User: The target is a transposase family protein from Bacillaceae, possibly a single domain: MRETLKQLDSRLNVVYIIHHSQLLELVVFLESKSSKCPECNDYTSKRHSAYMRKIFDLPFQNKAVILHVKSYKWFCENDTCKRKIFTERLPWIDCHRRTKRLEEALRTIVFSTSAVQAEHVCRSLKMPVSHDTLLRLVYRTSLLRRESPFHRYR

The starting binder is this nanobody: QVQLVESGGGSVQAGGSLRLSCAASGSTSRLVKFGWFRQAPGKEREGVAALIRPFGDTYYANSVKGRFTVSLDNAKNTVYLQMNSLKPEDTALYYCAASPYLITEPFGPGDYDYWGQGTQVTVSA

Predicted structure:
Amino acid sequence: MRETLKQLDSRLNVVYIIHHSQLLELVVFLESKSSKCPECNDYTSKRHSAYMRKIFDLPFQNKAVILHVKSYKWFCENDTCKRKIFTERLPWIDCHRRTKRLEEALRTIVFSTSAVQAEHVCRSLKMPVSHDTLLRLVYRTSLLRRESPFHRYR
Amino acid sequence: QVQLVESGGGSVQAGGSLRLSCAASGSTSRLVKFGWFRQAPGKEREGVAALIRPFGDTYYANSVKGRFTVSLDNAKNTVYLQMNSLKPEDTALYYCAASPYLITEPFGPGDYDYWGQGTQVTVSA
């Protein structure tokens, strides 16, 4: 588990692992001594604060995986830069709050089959497509609202 | 199985302070999110404050930010809500809630698995 996460980023330290029947929640801390401003590209070591974000990752052992990543906000120390406070851009995170390795797997599935079959494959592999979908599939989805092939047969 | 018992409610004049306690018992080691909710007569239950155990991060409703402080005593499995500068609008039945899940929002009452019975807070003008 911990070694698999270090393949994403060697600075990730697993603080806590929360086991559920169909979900793993990993609480991780992104330890870093400096960061690069996205506006001016200057490095800074002056931290502003910490914050947490939810990042979906590839499933593990038949469970969906969510990373709760705690990391820093930084001061930009370049007086000529318009940016005062920033968050580090992480190359392993996509803009849809997924790891890029998860996003690549989802794209492969979508391009390989029909939309209906892609949904079946993702559900079977525990690959979340959205926060709301994950919540509904793994712990918040009402069984009364679930559509099933057997229900259709009647 | 988890049981939550609130205490510390009562009556106070506007501008006063109260401290609520929520003692958790049973299988508490898996609890990672704690919340305080309140419900005034004729109104829907609303989130007040929340605390996430792994980092101790806290969240507050805008109406109580700066006046209320949530904290956790891990050794006693007890969550506190320190309420300062109380207003008549803070009058409500206050509930403690807990969840083993972090993925859900801190202020959604449907996002919590265990609930206490509530303790009344009354703030007179």

Where do they meet?

Model: Mainly on the target's strands. Numbering runs sequentially along each chain, without an antibody scheme. The binder's Val32 in CDR1 and Pro54 and Phe55 in CDR2 cover a patch including target Tyr16, Ile18, Val27 and Met52. The CDR3 backbone hydrogen-bonds to target Glu25 and Lys54, while binder Asp57 and Glu105 form salt bridges with target Lys70 and Lys54, respectively. All structures and binding effects here are computed, not measured.

User: Each mutant builds on the best design so far, the reference. Binder Ser29 grazes target Tyr16, and Val32 rests against target Tyr16 and Ile18. Do S29G and V32F impair binding?

Model: Yes, predicted binding is badly impaired. No reliable pose emerges, so contacts cannot explain it, though phenylalanine may be too bulky for valine's place.

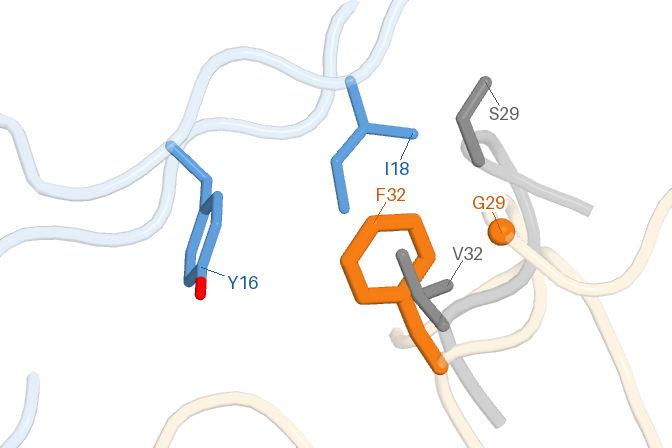
V32F and S29G near target Tyr16 and Ile18, with old side chains gray, new ones orange and target residues blue. In every panel, a dashed line is a polar contact in that particular model; some don't hold up in repeat predictions, and the text doesn't count them.

User: Binder Pro54 lies against target Tyr16 and Val27, while Pro100 brushes target Ile18, His20 and Glu25. If I drop P54I with P100G, do I miss a better binder?

Model: No, drop it; predicted binding declines. The binder's placement becomes uncertain. Losing both prolines may loosen the loops, but neither mutation can be blamed alone.

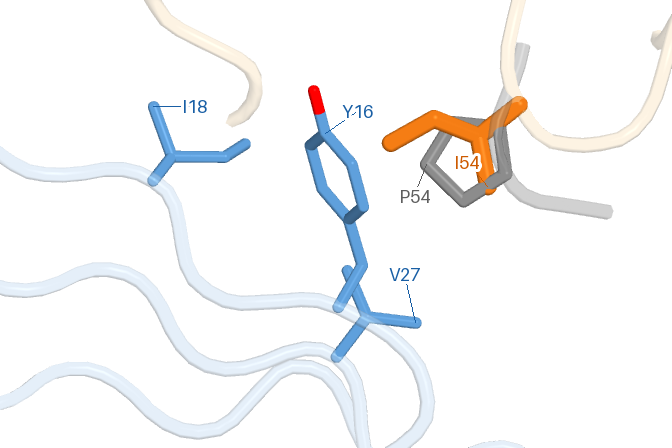
P54I beside target Tyr16, Ile18 and Val27.

User: Next to the lightly engaged Pro100, binder Tyr101 leans on target His20 and Leu23. Should I expect P100F and Y101H to boost binding?

Model: No, expect a steep decline. The model finds no convincing pose. Perhaps proline shapes CDR3, or the smaller, polar histidine suits target Leu23 poorly.

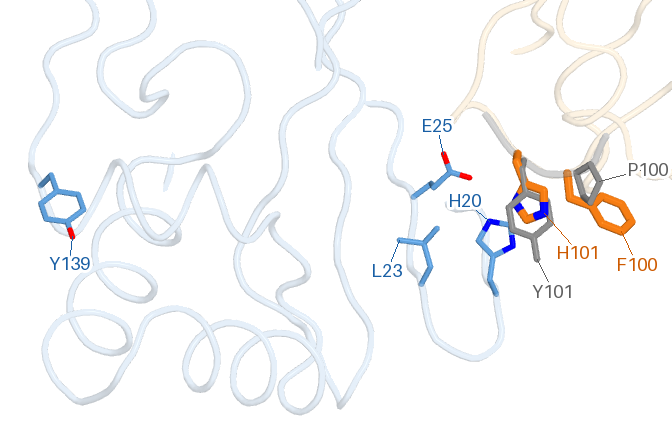
Y101H and P100F with target His20, Leu23 and Glu25.

User: Binder Leu102 contacts target Ile18 and His68, and its backbone bonds to Glu25. Binder Asp111 has no lasting contact. Real talk, are L102P and D111N bad news?

Model: Yes, predicted binding suffers greatly, with no dependable pose. Proline lacks a backbone NH and could disrupt the bond to target Glu25, although D111N may contribute.

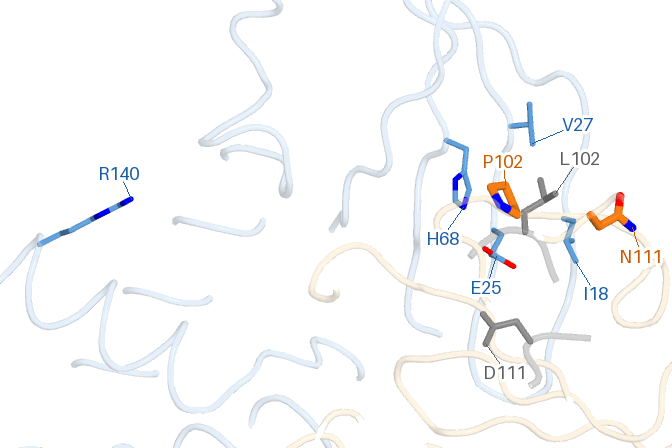
L102P and D111N with target Ile18, Glu25, Val27 and His68.

User: Binder Tyr101 meets target His20 and Leu23. Binder Ile103 touches target Glu25 and Ile66, with backbone bonds to Glu25 and Lys54. Which way does affinity move with Y101F and I103Y?

Model: Upward, in the prediction, and this mutant becomes the reference. Both positions keep their contacts, and Phe101 adds target Tyr153. Tyr103 adds target Leu23, Phe150 and Tyr153, and hydrogen-bonds to the backbone of His151 and Tyr153. The rings seem to engage the target's C-terminal tail, with tyrosine's hydroxyl a likely polar anchor, though the mutations' separate shares are unknown.

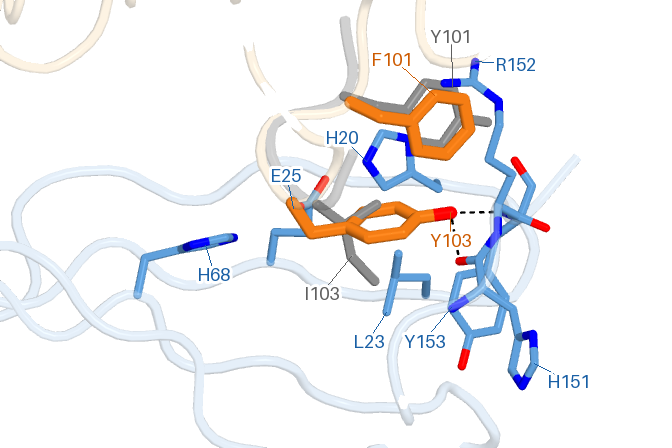
I103Y and Y101F among target His20, Leu23, Glu25, His151 and Tyr153.

User: Binder Pro100 skims target Ile18, His20 and Glu25, and Asp113 now forms a salt bridge with target Arg152. Do P100H and D113V impair binding?

Model: Yes, modelled binding is severely impaired, and the pose is unresolved. Valine cannot keep the salt bridge, and replacing Pro100 may again disturb the loop's shape.

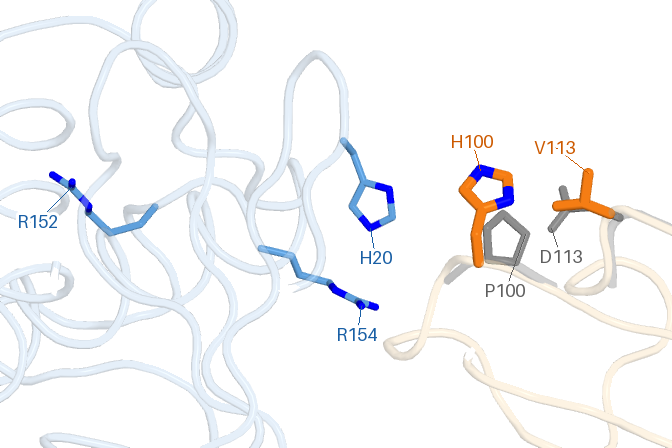
P100H and D113V near target His20, Arg152 and Arg154.

User: Binder Phe55 covers target Val15, Val27, Met52 and Lys70, and Gly110 just reaches target Arg152. Would skipping F55L with G110E mean missing a better binder?

Model: No, it is predicted to bind about the same, so the reference stands. Leu55 keeps target Val27 and Lys70, while Glu110 makes no stable contact. An aromatic ring at 55 appears dispensable.

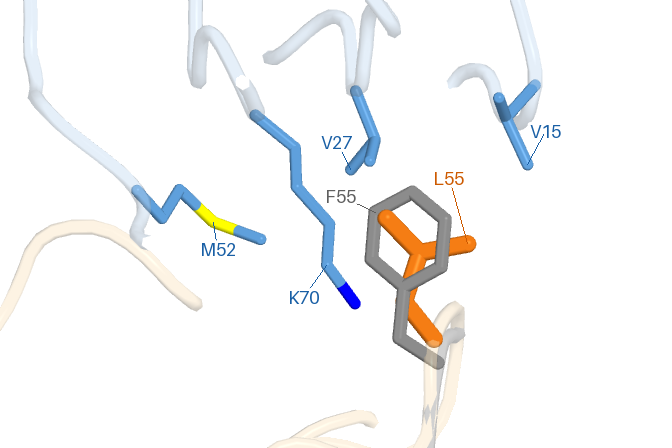
F55L against target Val15, Val27, Met52 and Lys70.

User: Binder Phe55 retains that patch, then, and Pro54 sits on target Tyr16 and Val27. Should I expect a boost from P54I and F55I?

Model: Yes, a boost is predicted, and both mutations join the reference. Ile54 lies against target Tyr16 and Ile18, and Ile55 against target Met52. Branched aliphatic side chains may fit this hydrophobic surface better. The earlier loss with P54I may therefore reflect P100G, though the background differs.

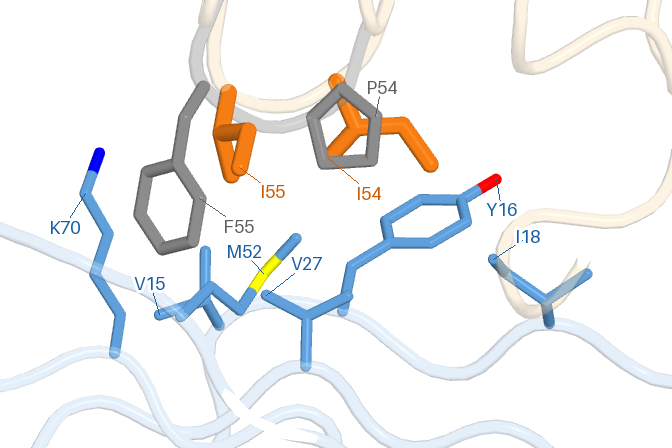
F55I and P54I with target Tyr16, Ile18, Val27 and Met52.

User: Binder Ile54 touches target Tyr16 and Ile18, and Phe101 touches target His20, Leu23 and Tyr153. Are the reversions I54P and F101Y bad news?

Model: Yes, computed binding suffers heavily, leaving no trustworthy pose. Both residues are accommodated in the starting design, so they may be less compatible with the binder's newer Ile55 and Tyr103.

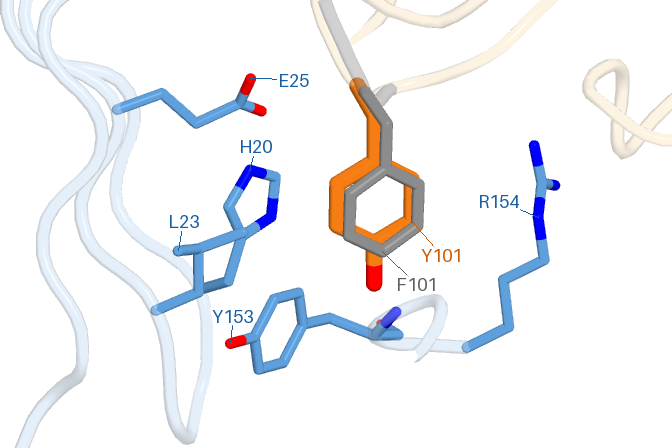
F101Y laid onto the earlier design's pose, near target His20, Leu23 and Tyr153.

User: Binder Tyr103 contacts target Leu23, Glu25, Ile66 and Tyr153, and Gly110 grazes target Arg152. Where does affinity go with Y103I and G110E?

Model: Sharply downward, by prediction. Ile103 touches target Glu25, Lys54 and Ile66 but loses Leu23, Tyr153 and the backbone bond to Lys54. Binder Glu110 finds no steady partner. Since G110E also appears in a neutral mutant, losing the tyrosine is the likelier cause.

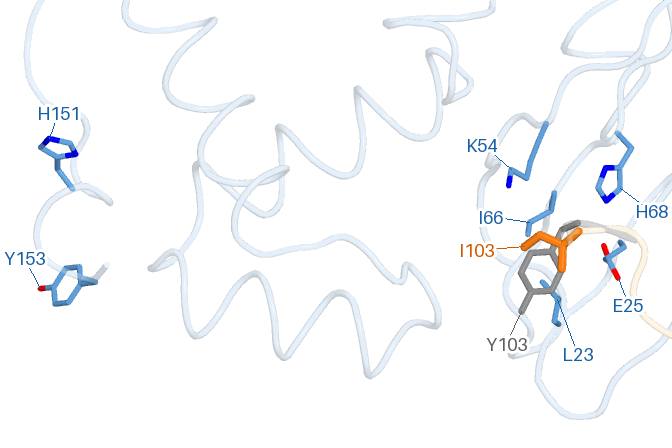
Y103I among target Leu23, Glu25, Lys54, Ile66 and Tyr153.

User: Neither Thr28 nor Pro106 of the binder touches the target consistently. Do T28V and P106Y impair binding?

Model: No, they improve predicted binding, and both enter the reference. Val28 still has no steady contact, and Tyr106 only brushes target Met52. The contacts do not explain this gain.

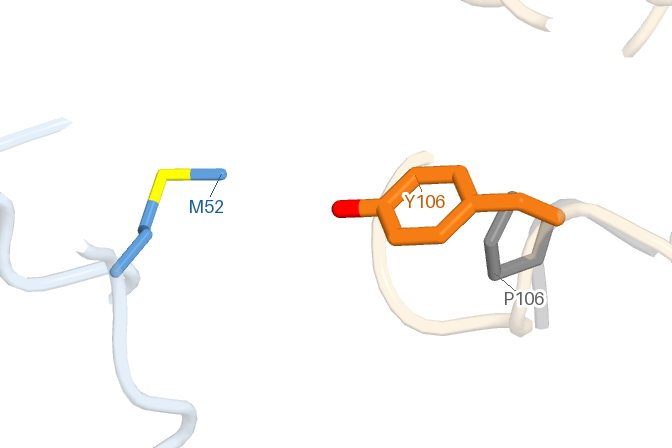
P106Y near target Met52.

User: Binder Phe101 rests on target His20, Leu23 and Tyr153, and Thr104 on target Arg152. If I drop F101Y with T104F, do I miss a better binder?

Model: No, drop it; predicted binding falls steeply. Tyr101 keeps only target His20, and Phe104 trades target Arg152 for a backbone bond to Lys54. As with the earlier F101Y mutant, the added hydroxyl may fit poorly beside the target's tail, but neither mutant isolates it.

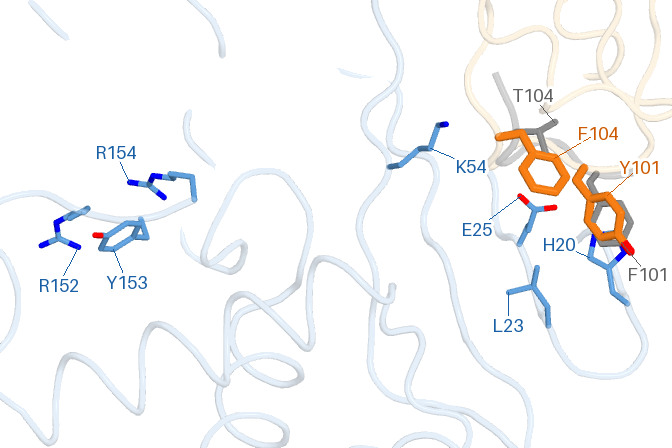
F101Y and T104F with target His20, Leu23, Lys54, Arg152 and Tyr153.

User: Binder Phe101 keeps those partners, while Leu102 meets target Ile18 and His68 and bonds to Glu25. Should I expect F101L and L102N to boost binding?

Model: No, expect a large decline. With no credible pose, the reason is a guess: leucine lacks the ring's broad face, and polar asparagine is a poor match for target Ile18.

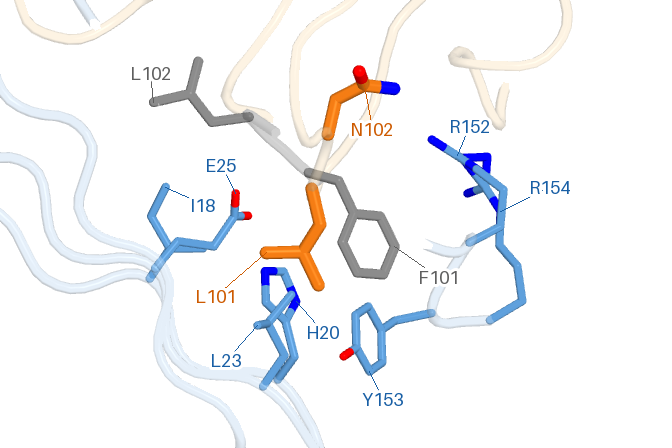
F101L and L102N laid onto the earlier design's pose, near target Ile18, His20, Leu23 and Tyr153.

User: Binder Asp57 pairs with target Lys70, and Tyr103 spans the target's strands and tail. Are D57A and Y103R bad news?

Model: Yes, predicted binding suffers badly, and no clear pose remains. Alanine cannot form the salt bridge, and arginine may be unwelcome near the target's positive Lys54 and Arg152.

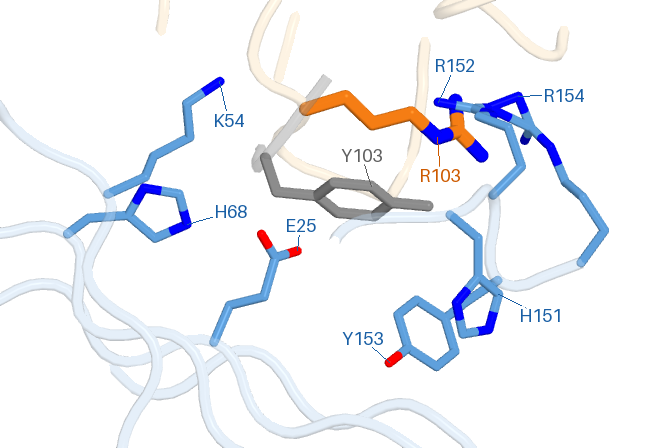
Y103R laid onto the earlier design's pose, near target Glu25, Lys54, Arg152 and Tyr153.

User: Starting from those same contacts of binder Asp57 and Tyr103, which way does affinity move with D57P and Y103M?

Model: Downward in the model, and the pose shifts. Pro57 exchanges the salt bridge for contact with target Ala50, Tyr51 and Met52. Met103 keeps target Leu23 and the backbone bonds to Glu25 and Lys54, but loses Ile66 and the tail. Binder Val32, Ile52 and Ile55 gain target Tyr16, Met52 and Val15, respectively, while Ile54 loses target Ile18 and Ile55 loses target Met52. The new packing apparently falls short of replacing what is lost.

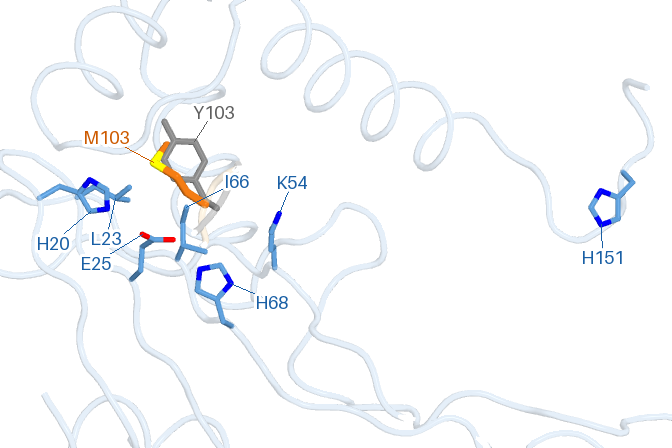
Y103M among target Leu23, Glu25, Lys54, Ile66 and His151.

User: Binder Tyr103 bonds to the backbone of target His151 and Tyr153, and Asp113 pairs with target Arg152. Do Y103L and D113E impair binding?

Model: Yes, predicted binding is greatly impaired. In a shifted pose, Leu103 keeps only its backbone bond to target Glu25 and Glu113 loses the salt bridge, though binder Thr104 gains a backbone bond to target Lys54. Both mutated positions release the tail, which probably accounts for the decline.

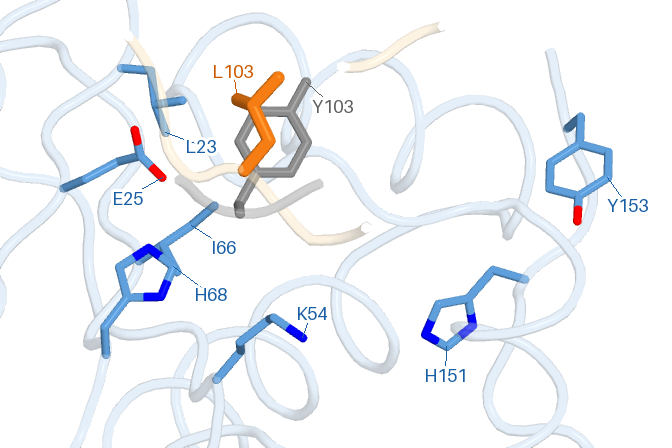
Y103L with target Leu23, Glu25, Lys54, His151 and Tyr153.

User: Binder Asp57 holds target Lys70, and Tyr103 makes backbone bonds to target Glu25 and Lys54. Would dropping D57Y with Y103P mean missing a better binder?

Model: No, drop it; computed binding declines sharply, without a reliable pose. Proline removes both the aromatic ring and the backbone NH, and D57Y removes a charge. Any of these could matter.

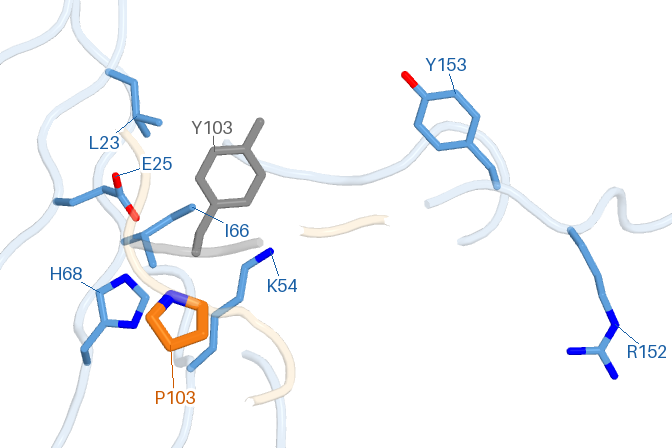
Y103P laid onto the earlier design's pose, near target Glu25, Lys54, Ile66 and Tyr153.

User: Which design comes out best overall?

Model: The one carrying T28V, P54I, F55I, Y101F, I103Y and P106Y: QVQLVESGGGSVQAGGSLRLSCAASGSVSRLVKFGWFRQAPGKEREGVAALIRIIGDTYYANSVKGRFTVSLDNAKNTVYLQMNSLKPEDTALYYCAASPFLYTEYFGPGDYDYWGQGTQVTVSA

It is predicted to bind far better than the start, with a confidently modelled interface.

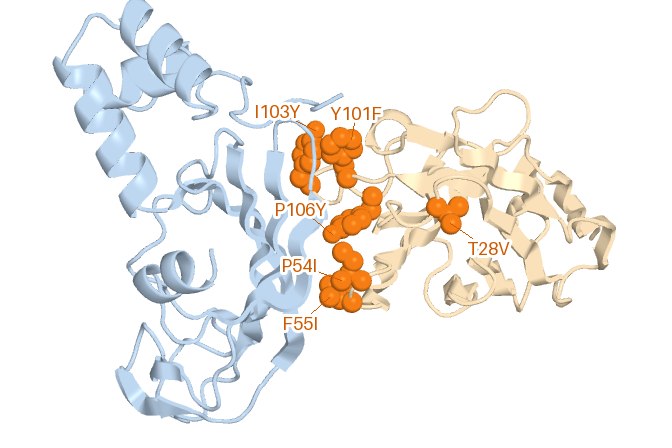
The final complex, with the target pale blue, the binder pale orange and side chains that differ from the start as orange spheres.

User: What does this target want from a binder?

Model: The predictions favor a CDR3 that engages the target's strands and tail together. The best-supported choice is binder Tyr103, whose backbone bonds to target Glu25 and Lys54 while its side chain reaches His151 and Tyr153. Beside it, they favor a nonpolar ring at 101, against target His20, Leu23 and Tyr153, and leucine at 102, against target Ile18 and His68.

On the target's Tyr16, Ile18, Phe29 and Met52, they favor branched hydrophobic residues: binder Val32, Ile54 and Ile55. The binder's acidic Asp57, Glu105 and Asp113 complement target Lys70, Lys54 and Arg152, and binder Thr104 also rests on that arginine. Binder Val28 and Tyr106 help as a pair, for unclear reasons.

The predictions discourage replacing binder Pro100 or Tyr103, adding bulk at 32 or 104, putting proline or asparagine at 102, and giving up the salt bridges. Because the mutations come in pairs, each warning about a single position remains an inference.